The binder covered a patch of the Arabidopsis thaliana exosome complex component RRP4 homolog where helices met strands and their neighboring loops. This surface mixed charged side chains with hydrophobic ones and offered some exposed backbone.

The target sequence was: MVMRKLQLPLSQTQKVRFERAIERLQSLSSSANSDASVIVTDSIPVNHDDAFLKGHGTSEVDGELLATVCGVVERVDKLVYVRTLRARYKPEVGDIVVGRVIEVAQKRWRVELNFNQDGVLMLSSMNMPDGIQRRRTSVDELNMRNIFVEHDVVCAEVRNFQHDGSLQLQARSQKYGKLEKGQLLKVDPYLVKRSKHHFHYVESLGIDLIIGCNGFIWVGEHVEVRDPMAIDDQKDEEMISSSSTGKEQSHIPLETRQTICRIGNAIRVLSNLGFTVTLEVIMETVNLSNSKNIDIHDMLGSEFHVVVAENEAERRRTKRKK

The starting binder, a 122-residue nanobody numbered sequentially rather than by an antibody scheme, was: QVQLVESGGGLVQAGGSLRLSCAASGRTFSYYGMAWFRRAPGKEREFVAAITWSGDSTFYTDSVKGRFTISRDHAKNTVSLQMNSLRPEDTAVYYCAAQSYWLEDYSEYDYWGQGTRVTVSA

Here is the predicted structure of the unmutated complex.
């Protein structure tokens, strides 16, 4: 999903609240703000003695040119406009990424990652579904669609760069592979920071959260990593047989679906506001929605965006005093 | 708590076109995944087309690809199905459906409309 323009139908009260929250956030980060980067309501310096043209993402209020979207101010001749940050993913070897399969090709899958070119996951660069390390055969090539098909969401690691500039991916750990029973969220890569931990388990909710370095985020039902030896030793064959018939395995409890959607909507709101997306901020936003008694269906509304902006301003103020 | 109301059905000659519309009420529409299904006489309900809540991905059953187009309008809280090059086998009651808690690989639909009849004469 491409970054959304922030077009909220705000009431006058909501506008005042939102503007106050934004002003507070700006004051807390004023030393970092340059003349090239702006957020909503930032003043854009212009020489009023010279003729200039207002472009996209700008609005004139009381003789002052203001940004109406987040982005980078650009000046071409007399035109002043804000180009939204559509920064593509800038890969590094070892990055954890989440992507969507767009093609099943010979011996490889192409994966969309918001990069200049697609990611390439070779059949030889992943664990086989049976878990046995072996040379890939012609039968394996014919059965590639049993592993991944178009539109599947996958988690992988950046292994290298190919000569043509494409990304070579690998998925040789049990934590990589196909992602099911969840949502894929696409945020701009600059909202995600590389860290030690991109895989998160929210145990209290039974949810896995994978924050890809490319800005693709997965929220899904927790999946236990299987240990084949532990399963084979003591597990009831009835359990294994039941899973092999498999027909009811697609059901996800309503509570779990609601939780995934609430977390997903929290990420969408944070992305719309241009806030850095971390586990801490996501969960604070989820908790805020619960404490304000905001229904999942209302989280993408104007009021909750204002509430989240206000909360972030207060969170940063409080954090500063510690 | 979502109510779905279909409209735009009717009688049309083979080769003709119809545009179905589905209006949602009661809740914020922008969050739902939406789909069209159809049920021909004596047959089970079958999938026709789906659109993601963002509108950026669409899916079609093979028999309608290239002829039918699904679209949505968040401002009007509507989903539309433009049906071109209609054939007698497209004759069915068409149902609008919605997913409240959309997931990438979840195919169950929580809300259904009453249906609108489409009849394609030879």
């Amino acid at each position: 999903m491409v970054m959304r323009k922030l077009q909220l139908p705000l009431s006058q009260t909501q506008k005042v609240r939102f503007e106050r929250a934004i002003e507070r956030l700006q004051s807390l980060s004023s030393s970092a703000n340059s003349d090239a980067s702006v957020i909503v309501t930032d003043s854009i310096p212009v020489n009023h003695d010279d003729a200039f043209l207002k472009g996209h993402g700008t609005s004139e209020v009381d003789g002052e040119l203001l940004a109406t979207v987040c982005g980078v101010v650009e000046r071409v001749d007399k035109l002043v406009y804000v180009r939204t940050l559509r920064a593509r993913y800038k890969p590094e070897v070892g990055d954890i990424v989440v992507g969507r399969v767009i093609e099943v090709a010979q011996k490889r899958w192409r994966v969309e990652l918001n990069f200049n070119q697609d990611g390439v996951l070779m059949l030889s660069s992943m664990n086989m579904p049976d878990g046995i390390q072996r040379r890939r055969t012609s039968v394996d090539e014919l059965n590639m669609r049993n592993i991944f098909v178009e539109h599947d969401v996958v988690c992988a690691e950046v292994r290298n760069f190919q000569h043509d500039g494409s990304l070579q991916l690998q998925a040789r750990s049990q934590k990589y592979g196909k992602l099911e029973k969840g949502q894929l969220l696409k945020v701009d890569p600059y909202l995600v920071k590389r860290s030690k931990h991109h895989f998160h388990y929210v145990e209290s909710l039974g949810i896995d959260l994978i924050i890809g370095c490319n800005g693709f985020i997965w929220v899904g039902e927790h999946v236990e990593v299987r240990d084949p030896m532990a399963i084979d030793d003591q597990k009831d064959e009835e359990m294994i047989s039941s899973s092999s018939t498999g027909k009811e395995q697609s059901h996800i409890p309503l509570e779990t679906r609601q939780t995934i959607c609430r977390i997903g909507n929290a990420i969408r709101v944070l992305s719309n506001l241009g806030f850095t997306v971390t586990l801490e901020v996501i969960m604070e936003t989820v908790n805020l929605s619960n404490s304000k008694n905001i229904d999942i269906h209302d989280m993408l509304g104007s009021e909750f965006h204002v509430v989240v902006a206000e909360n972030e301003a207060e969170r940063r103020r409080t954090k500063r005093k510690k | 708590q979502v109510q779905l109301v279909e409209s735009g059905g009717g009688l049309v000659q083979a080769g003709g076109s119809l545009r179905l519309s589905c209006a949602a009420s009661g809740r914020t529409f922008s969050y739902y995944g939406m789909a069209w299904f159809r049920r021909a006489p004596g047959k089970e309900r079958e999938f026709v087309a789906a659109i993601t809540w963002s509108g950026d991905s669409t899916f079609y059953t093979d028999s309608v690809k290239g002829r039918f187009t699904i679209s949505r309008d968040h401002a009007k809280n509507t989903v539309s199905l433009q049906m071109n090059s209609l054939r007698p086998e497209d004759t069915a009651v068409y149902y609008c459906a919605a997913q409240s808690y959309w997931l990438e690989d979840y195919s169950e639909y929580d809300y259904w409309g009453q249906g609108t009849r489409v009849t394609v004469s030879a």

At the outset, CDR3 supplied most of the interface. Its Y101, L103 and Y106 lay around the target's helical R257, while binder E104 reached across to the strands. CDR1 sat by target H297, and CDR2 by target R268 and H151. All structures and outcomes were computed rather than measured, with each change's effect inferred from how a model judged the interface.

The first design combined Y31L and E104F, and was predicted to disfavor complex formation strongly relative to the start. Binder Y31 had rested on target H297, while binder E104 had formed a salt bridge with target R100 and hydrogen bonds to the backbone of target G182 and L184. The model could not place the variant reliably. Losing the carboxylate was a plausible cost, but the two changes could not be separated.

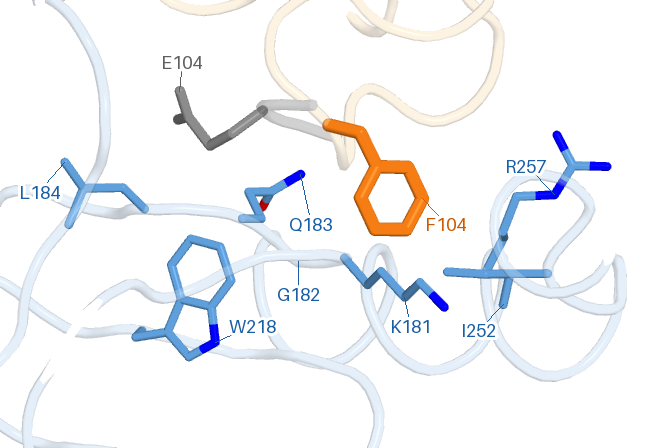
E104F is shown near target K181, G182, Q183, L184 and W218, with the old side chain gray, the new one orange and target residues blue. Each close-up shows one of several predicted models, with close polar atoms joined by dashes; the text follows the consensus of the predictions, so the two can differ.

The starting binder was next altered by R27F and E104F, and its predicted grip was greatly loosened. This removed the salt bridges from binder R27 to target D295 and from binder E104 to target R100. Phenylalanine could replace neither charge, and no trustworthy pose emerged.

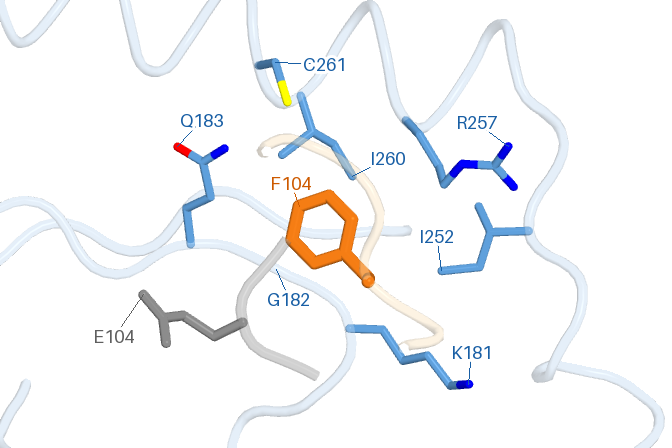
E104F is shown near target K181, G182, Q183 and R257, with the old binder laid onto the new pose.

S100P alone rendered the starting binder far less potent in the prediction. Binder S100 had only grazed target H297, so lost contacts hardly explained why the variant found no definite position. Proline removes an amide hydrogen and restricts the backbone, which may have disturbed CDR3 in this sequence context.

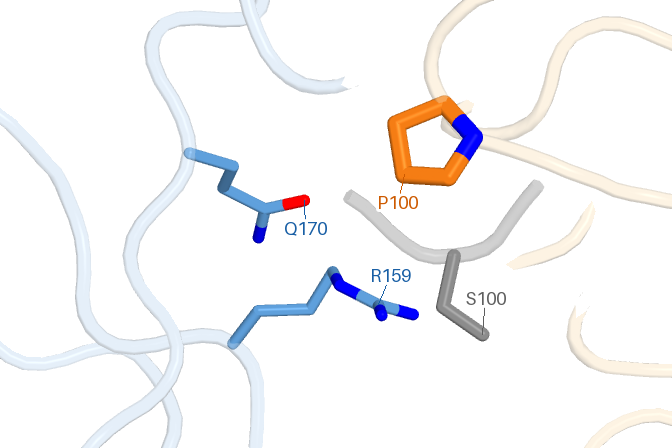
S100P is shown with target R159 and Q170, the old binder superimposed on the new pose.

According to the prediction, E104F with D105G made the binder no better or worse at holding the target, so the starting design stayed. Binder F104 gave up the salt bridge but lay against target V153, L184 and W218, a hydrophobic patch suited to a ring, with backbone hydrogen bonds to target K181 and G182. Glycine at binder 105 removed an acid that had sat close to target E180. Relief of that repulsion may have helped offset the lost bridge.

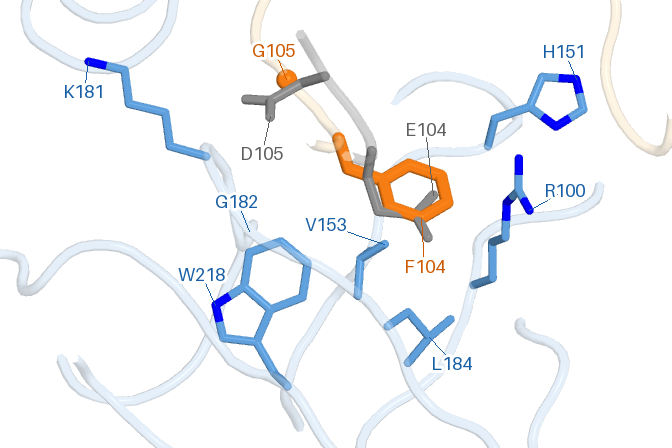
E104F and D105G are shown among target R100, V153, K181, G182, L184 and W218.

In the modelled complex, a variant with S100P and D105T bound about as favorably as the start and was not kept. Binder T105 preserved the aspartate's contact with target E180 and its hydrogen bond to the target K181 backbone, without the like charge. The backbone of binder P100 accepted a hydrogen bond from target R257. Since S100P alone had fared so badly, D105T appeared to compensate for it, perhaps by easing repulsion.

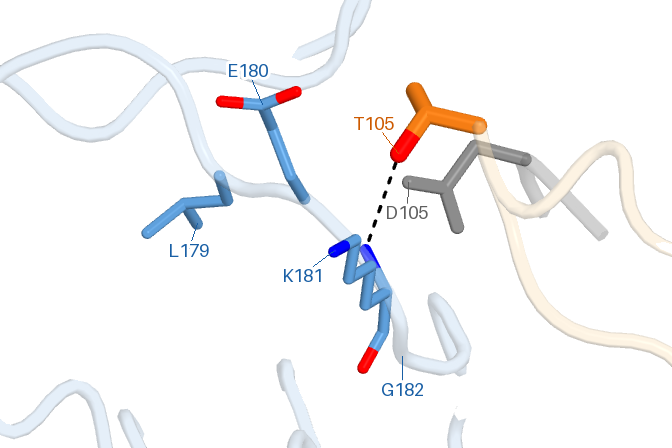
D105T is shown beside target L179, E180, K181 and G182.

Applied to the starting binder, W102F was predicted to be slightly beneficial, and this became the best design so far. Binder residue 102 kept its backbone hydrogen bond to target Q183, although the smaller ring no longer leaned on that residue. The contacts did not explain the small gain.

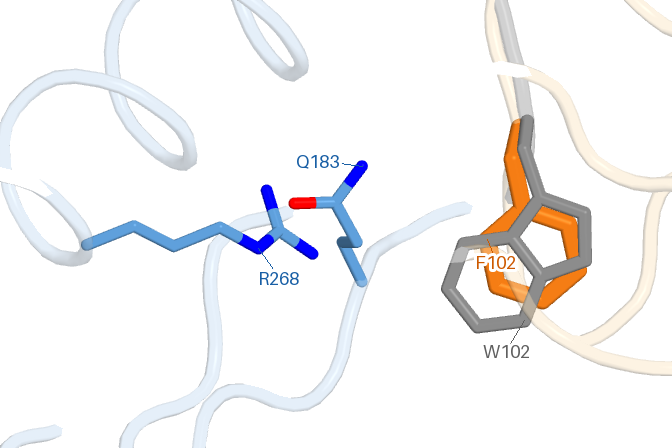
W102F is shown with target Q183 and R268.

Relative to that design, F102W, E104F and D105S together seemed in the model to disfavor complex formation severely. The binder had held target Q183 through the backbone of F102, target R100 through E104, and the target K181 backbone through D105; now its placement was uncertain. This sequence differed from the tolerated E104F and D105G variant only in having serine for glycine. Removing the charge at 105 was therefore apparently not enough to accommodate F104.

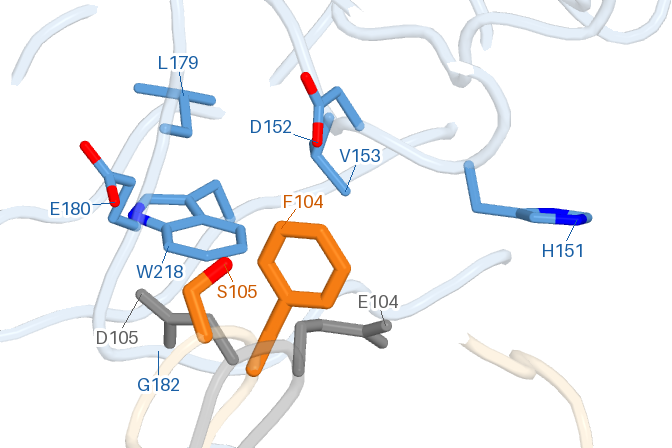
E104F and D105S are shown near target H151, D152, V153, E180 and W218.

The best design so far was then altered by S57E and F102Q, and its computed grip was loosened. Binder S57 had hydrogen-bonded to target R100, but the glutamate found no lasting partner despite its complementary charge. Binder Q102 retained the backbone bond to target Q183. The pose shifted, with CDR1 gaining hydrogen bonds to target H297 while binder F59 came off target H151 and binder Y101 off target R257. Neither change could be blamed alone.

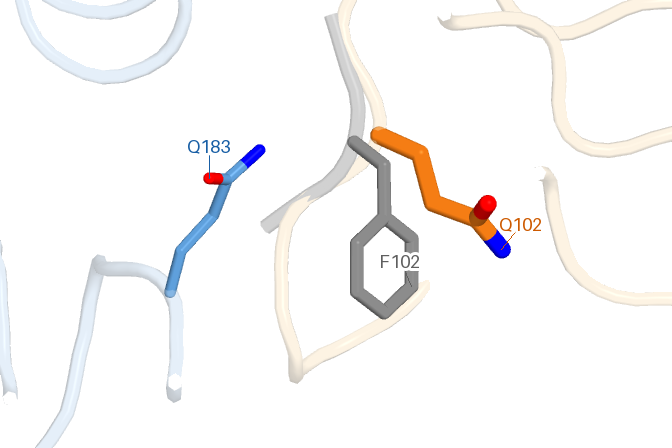
F102Q is shown beside target Q183.

S54E with F102W rendered the binder neither more nor less potent in the prediction, and the W102F design was retained. Binder S54 had made no consistent contact, whereas E54 lay against target R268 and formed a salt bridge with it. Binder W102 kept the bond to target Q183. Losses elsewhere may have cancelled any benefit: binder Y31, Y32 and F59 gave up packing contacts, and binder D105 approached another acid, target D152.

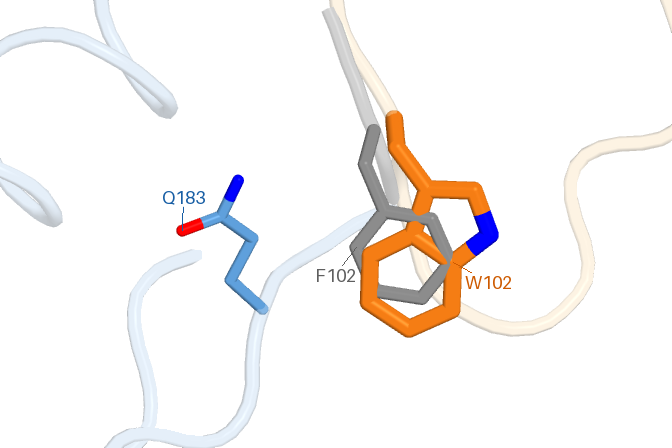
F102W is shown next to target Q183.

According to the prediction, F102W, E104F and D105T made the binder worse at holding the target than the W102F design. Binder F104 settled against target V153 and W218, but lacked the glutamate's bridge to target R100 and its bond to target L184. Binder T105 shed the like charge and kept its bond to target K181, while binder W102 only skimmed target Q183. The ring's packing apparently did not repay the lost polar contacts. Only alongside glycine at 105 had F104 broken even, perhaps because it needed a more pliable backbone.

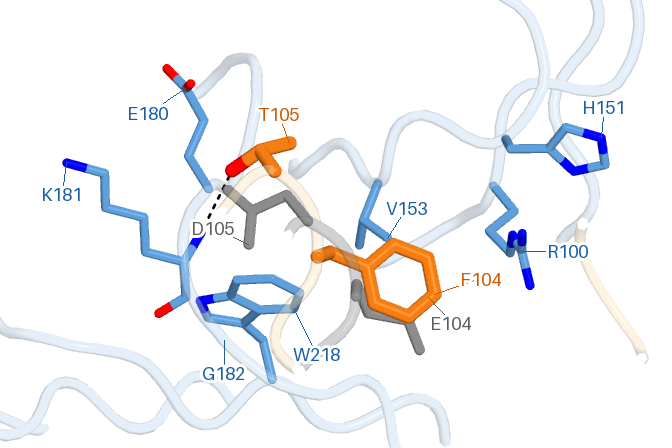
E104F and D105T are shown among target R100, V153, E180, K181 and W218.

In the modelled complex, the variant with F102W and S107P bound more favorably than the W102F design and became the best design so far. Binder W102 again rested on target Q183, while binder P107 merely brushed target S250; the serine had had no stable partner. Restoring tryptophan left S107P as the only difference from the start, so the proline earned the credit. Contacts did not account for it, and binder E104 and D105 even lost hydrogen bonds to the target backbone. Proline may instead have steadied CDR3 in a useful conformation.

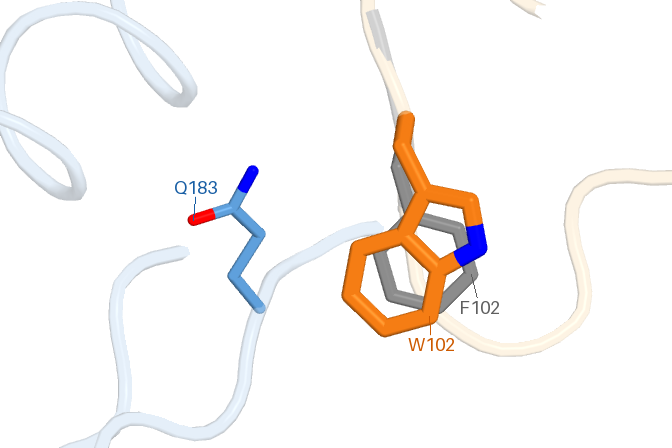
F102W is shown alongside target Q183.

Applied to this binder, W102Y with P107S was predicted to be detrimental. Binder Y102 kept the backbone hydrogen bond to target Q183 without the packing, binder S107 had no regular partner, and binder Y106 came away from target I252. Giving up the proline was the likeliest cost, although the tyrosine may have contributed.

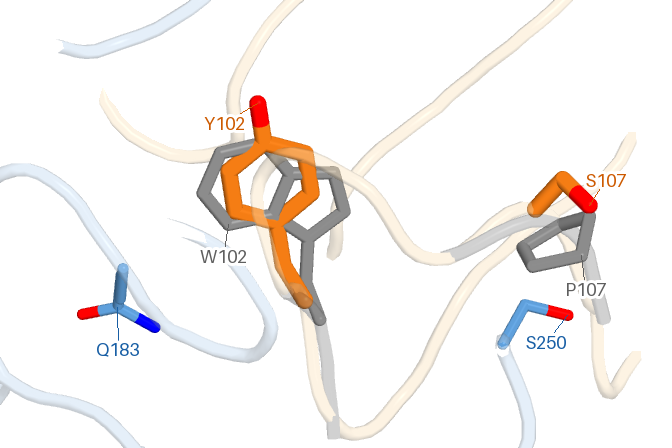
W102Y and P107S are shown with target Q183 and S250.

Relative to the S107P design, E104F, Y106P and P107S seemed in the model to disfavor complex formation heavily, leaving no dependable pose. Binder E104 had bridged to target R100, and binder Y106 had lain against target I252 and R257, hydrogen-bonding to the arginine. Proline at 106 offered neither an aromatic ring nor a hydroxyl. With P107 gone too, any of the three changes could have mattered.

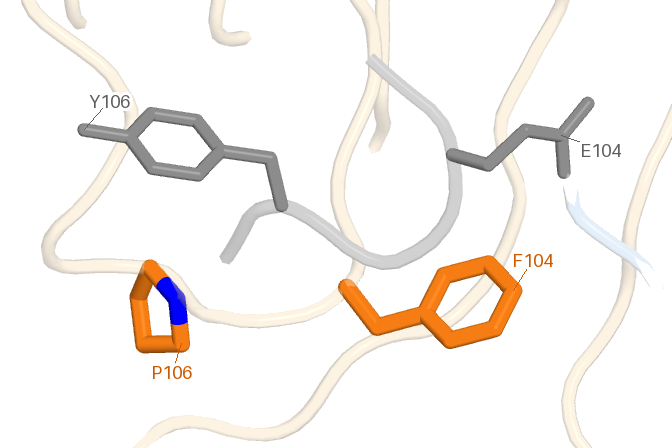
E104F and Y106P are shown with the old binder overlaid on the new pose and no target residue near enough to draw.

The S107P design was altered by W53D, and its predicted grip was slightly tightened, making this the best design so far. Binder W53 had leaned on target R268 and L300. The much smaller aspartate traded that packing for a salt bridge with R268, suggesting that a complementary charge suited this spot a little better than a bulky ring.

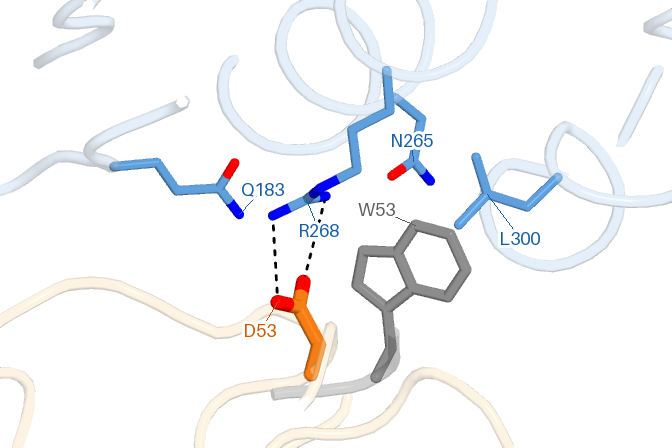
W53D is shown among target Q183, N265, R268 and L300.

Adding S57Y rendered that binder less potent in the prediction. Binder S57 had scarcely reached target R100 and K186, whereas the tyrosine lay against both and hydrogen-bonded to target E112 and K186. Elsewhere, however, binder Y31 left target L300, binder L103 left target I252, and binder S100 lost its backbone bond to target H297. The larger side chain may have gained its local contacts at the expense of the wider fit.

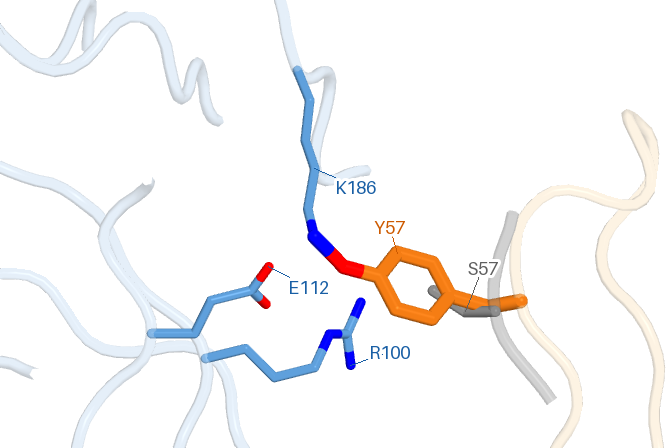
S57Y is shown with target R100, E112 and K186.

The best design overall carried W53D and S107P. It was predicted to bind far better than the start, though confidence in its modelled interface was only moderate.

Its sequence was: QVQLVESGGGLVQAGGSLRLSCAASGRTFSYYGMAWFRRAPGKEREFVAAITDSGDSTFYTDSVKGRFTISRDHAKNTVSLQMNSLRPEDTAVYYCAAQSYWLEDYPEYDYWGQGTRVTVSA

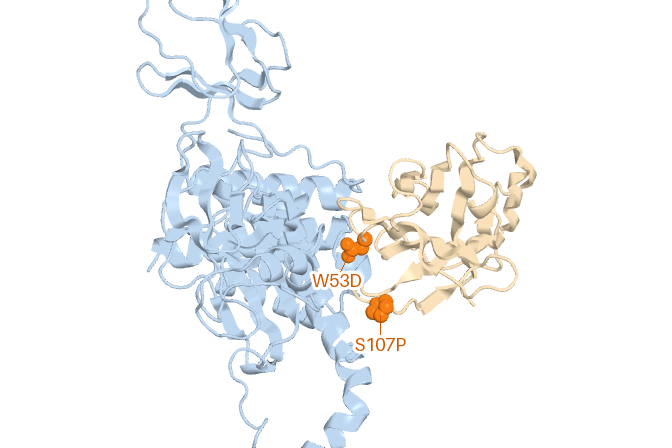
The whole final complex is shown with the target pale blue, the binder pale orange and the side chains of W53D and S107P as orange spheres.

The predictions favored a binder anchored through CDR3. It had tyrosines at 101 and 106 to pack around target R257 and supply hydrogen bonds, a hydrophobic leucine at 103 against target I252 and I260, and a glutamate at 104 paired with target R100. Binder Y101 and L103 were never varied, so their importance rested on contacts alone. Binder position 102 bonded to target Q183 through its backbone and accepted tryptophan or phenylalanine. Proline at binder 107 gave the clearest gain, and an acid at binder 53, facing target R268, added a little. The predictions argued against tyrosine at binder 57, proline at 100 on its own, and phenylalanine at 104 unless glycine followed it.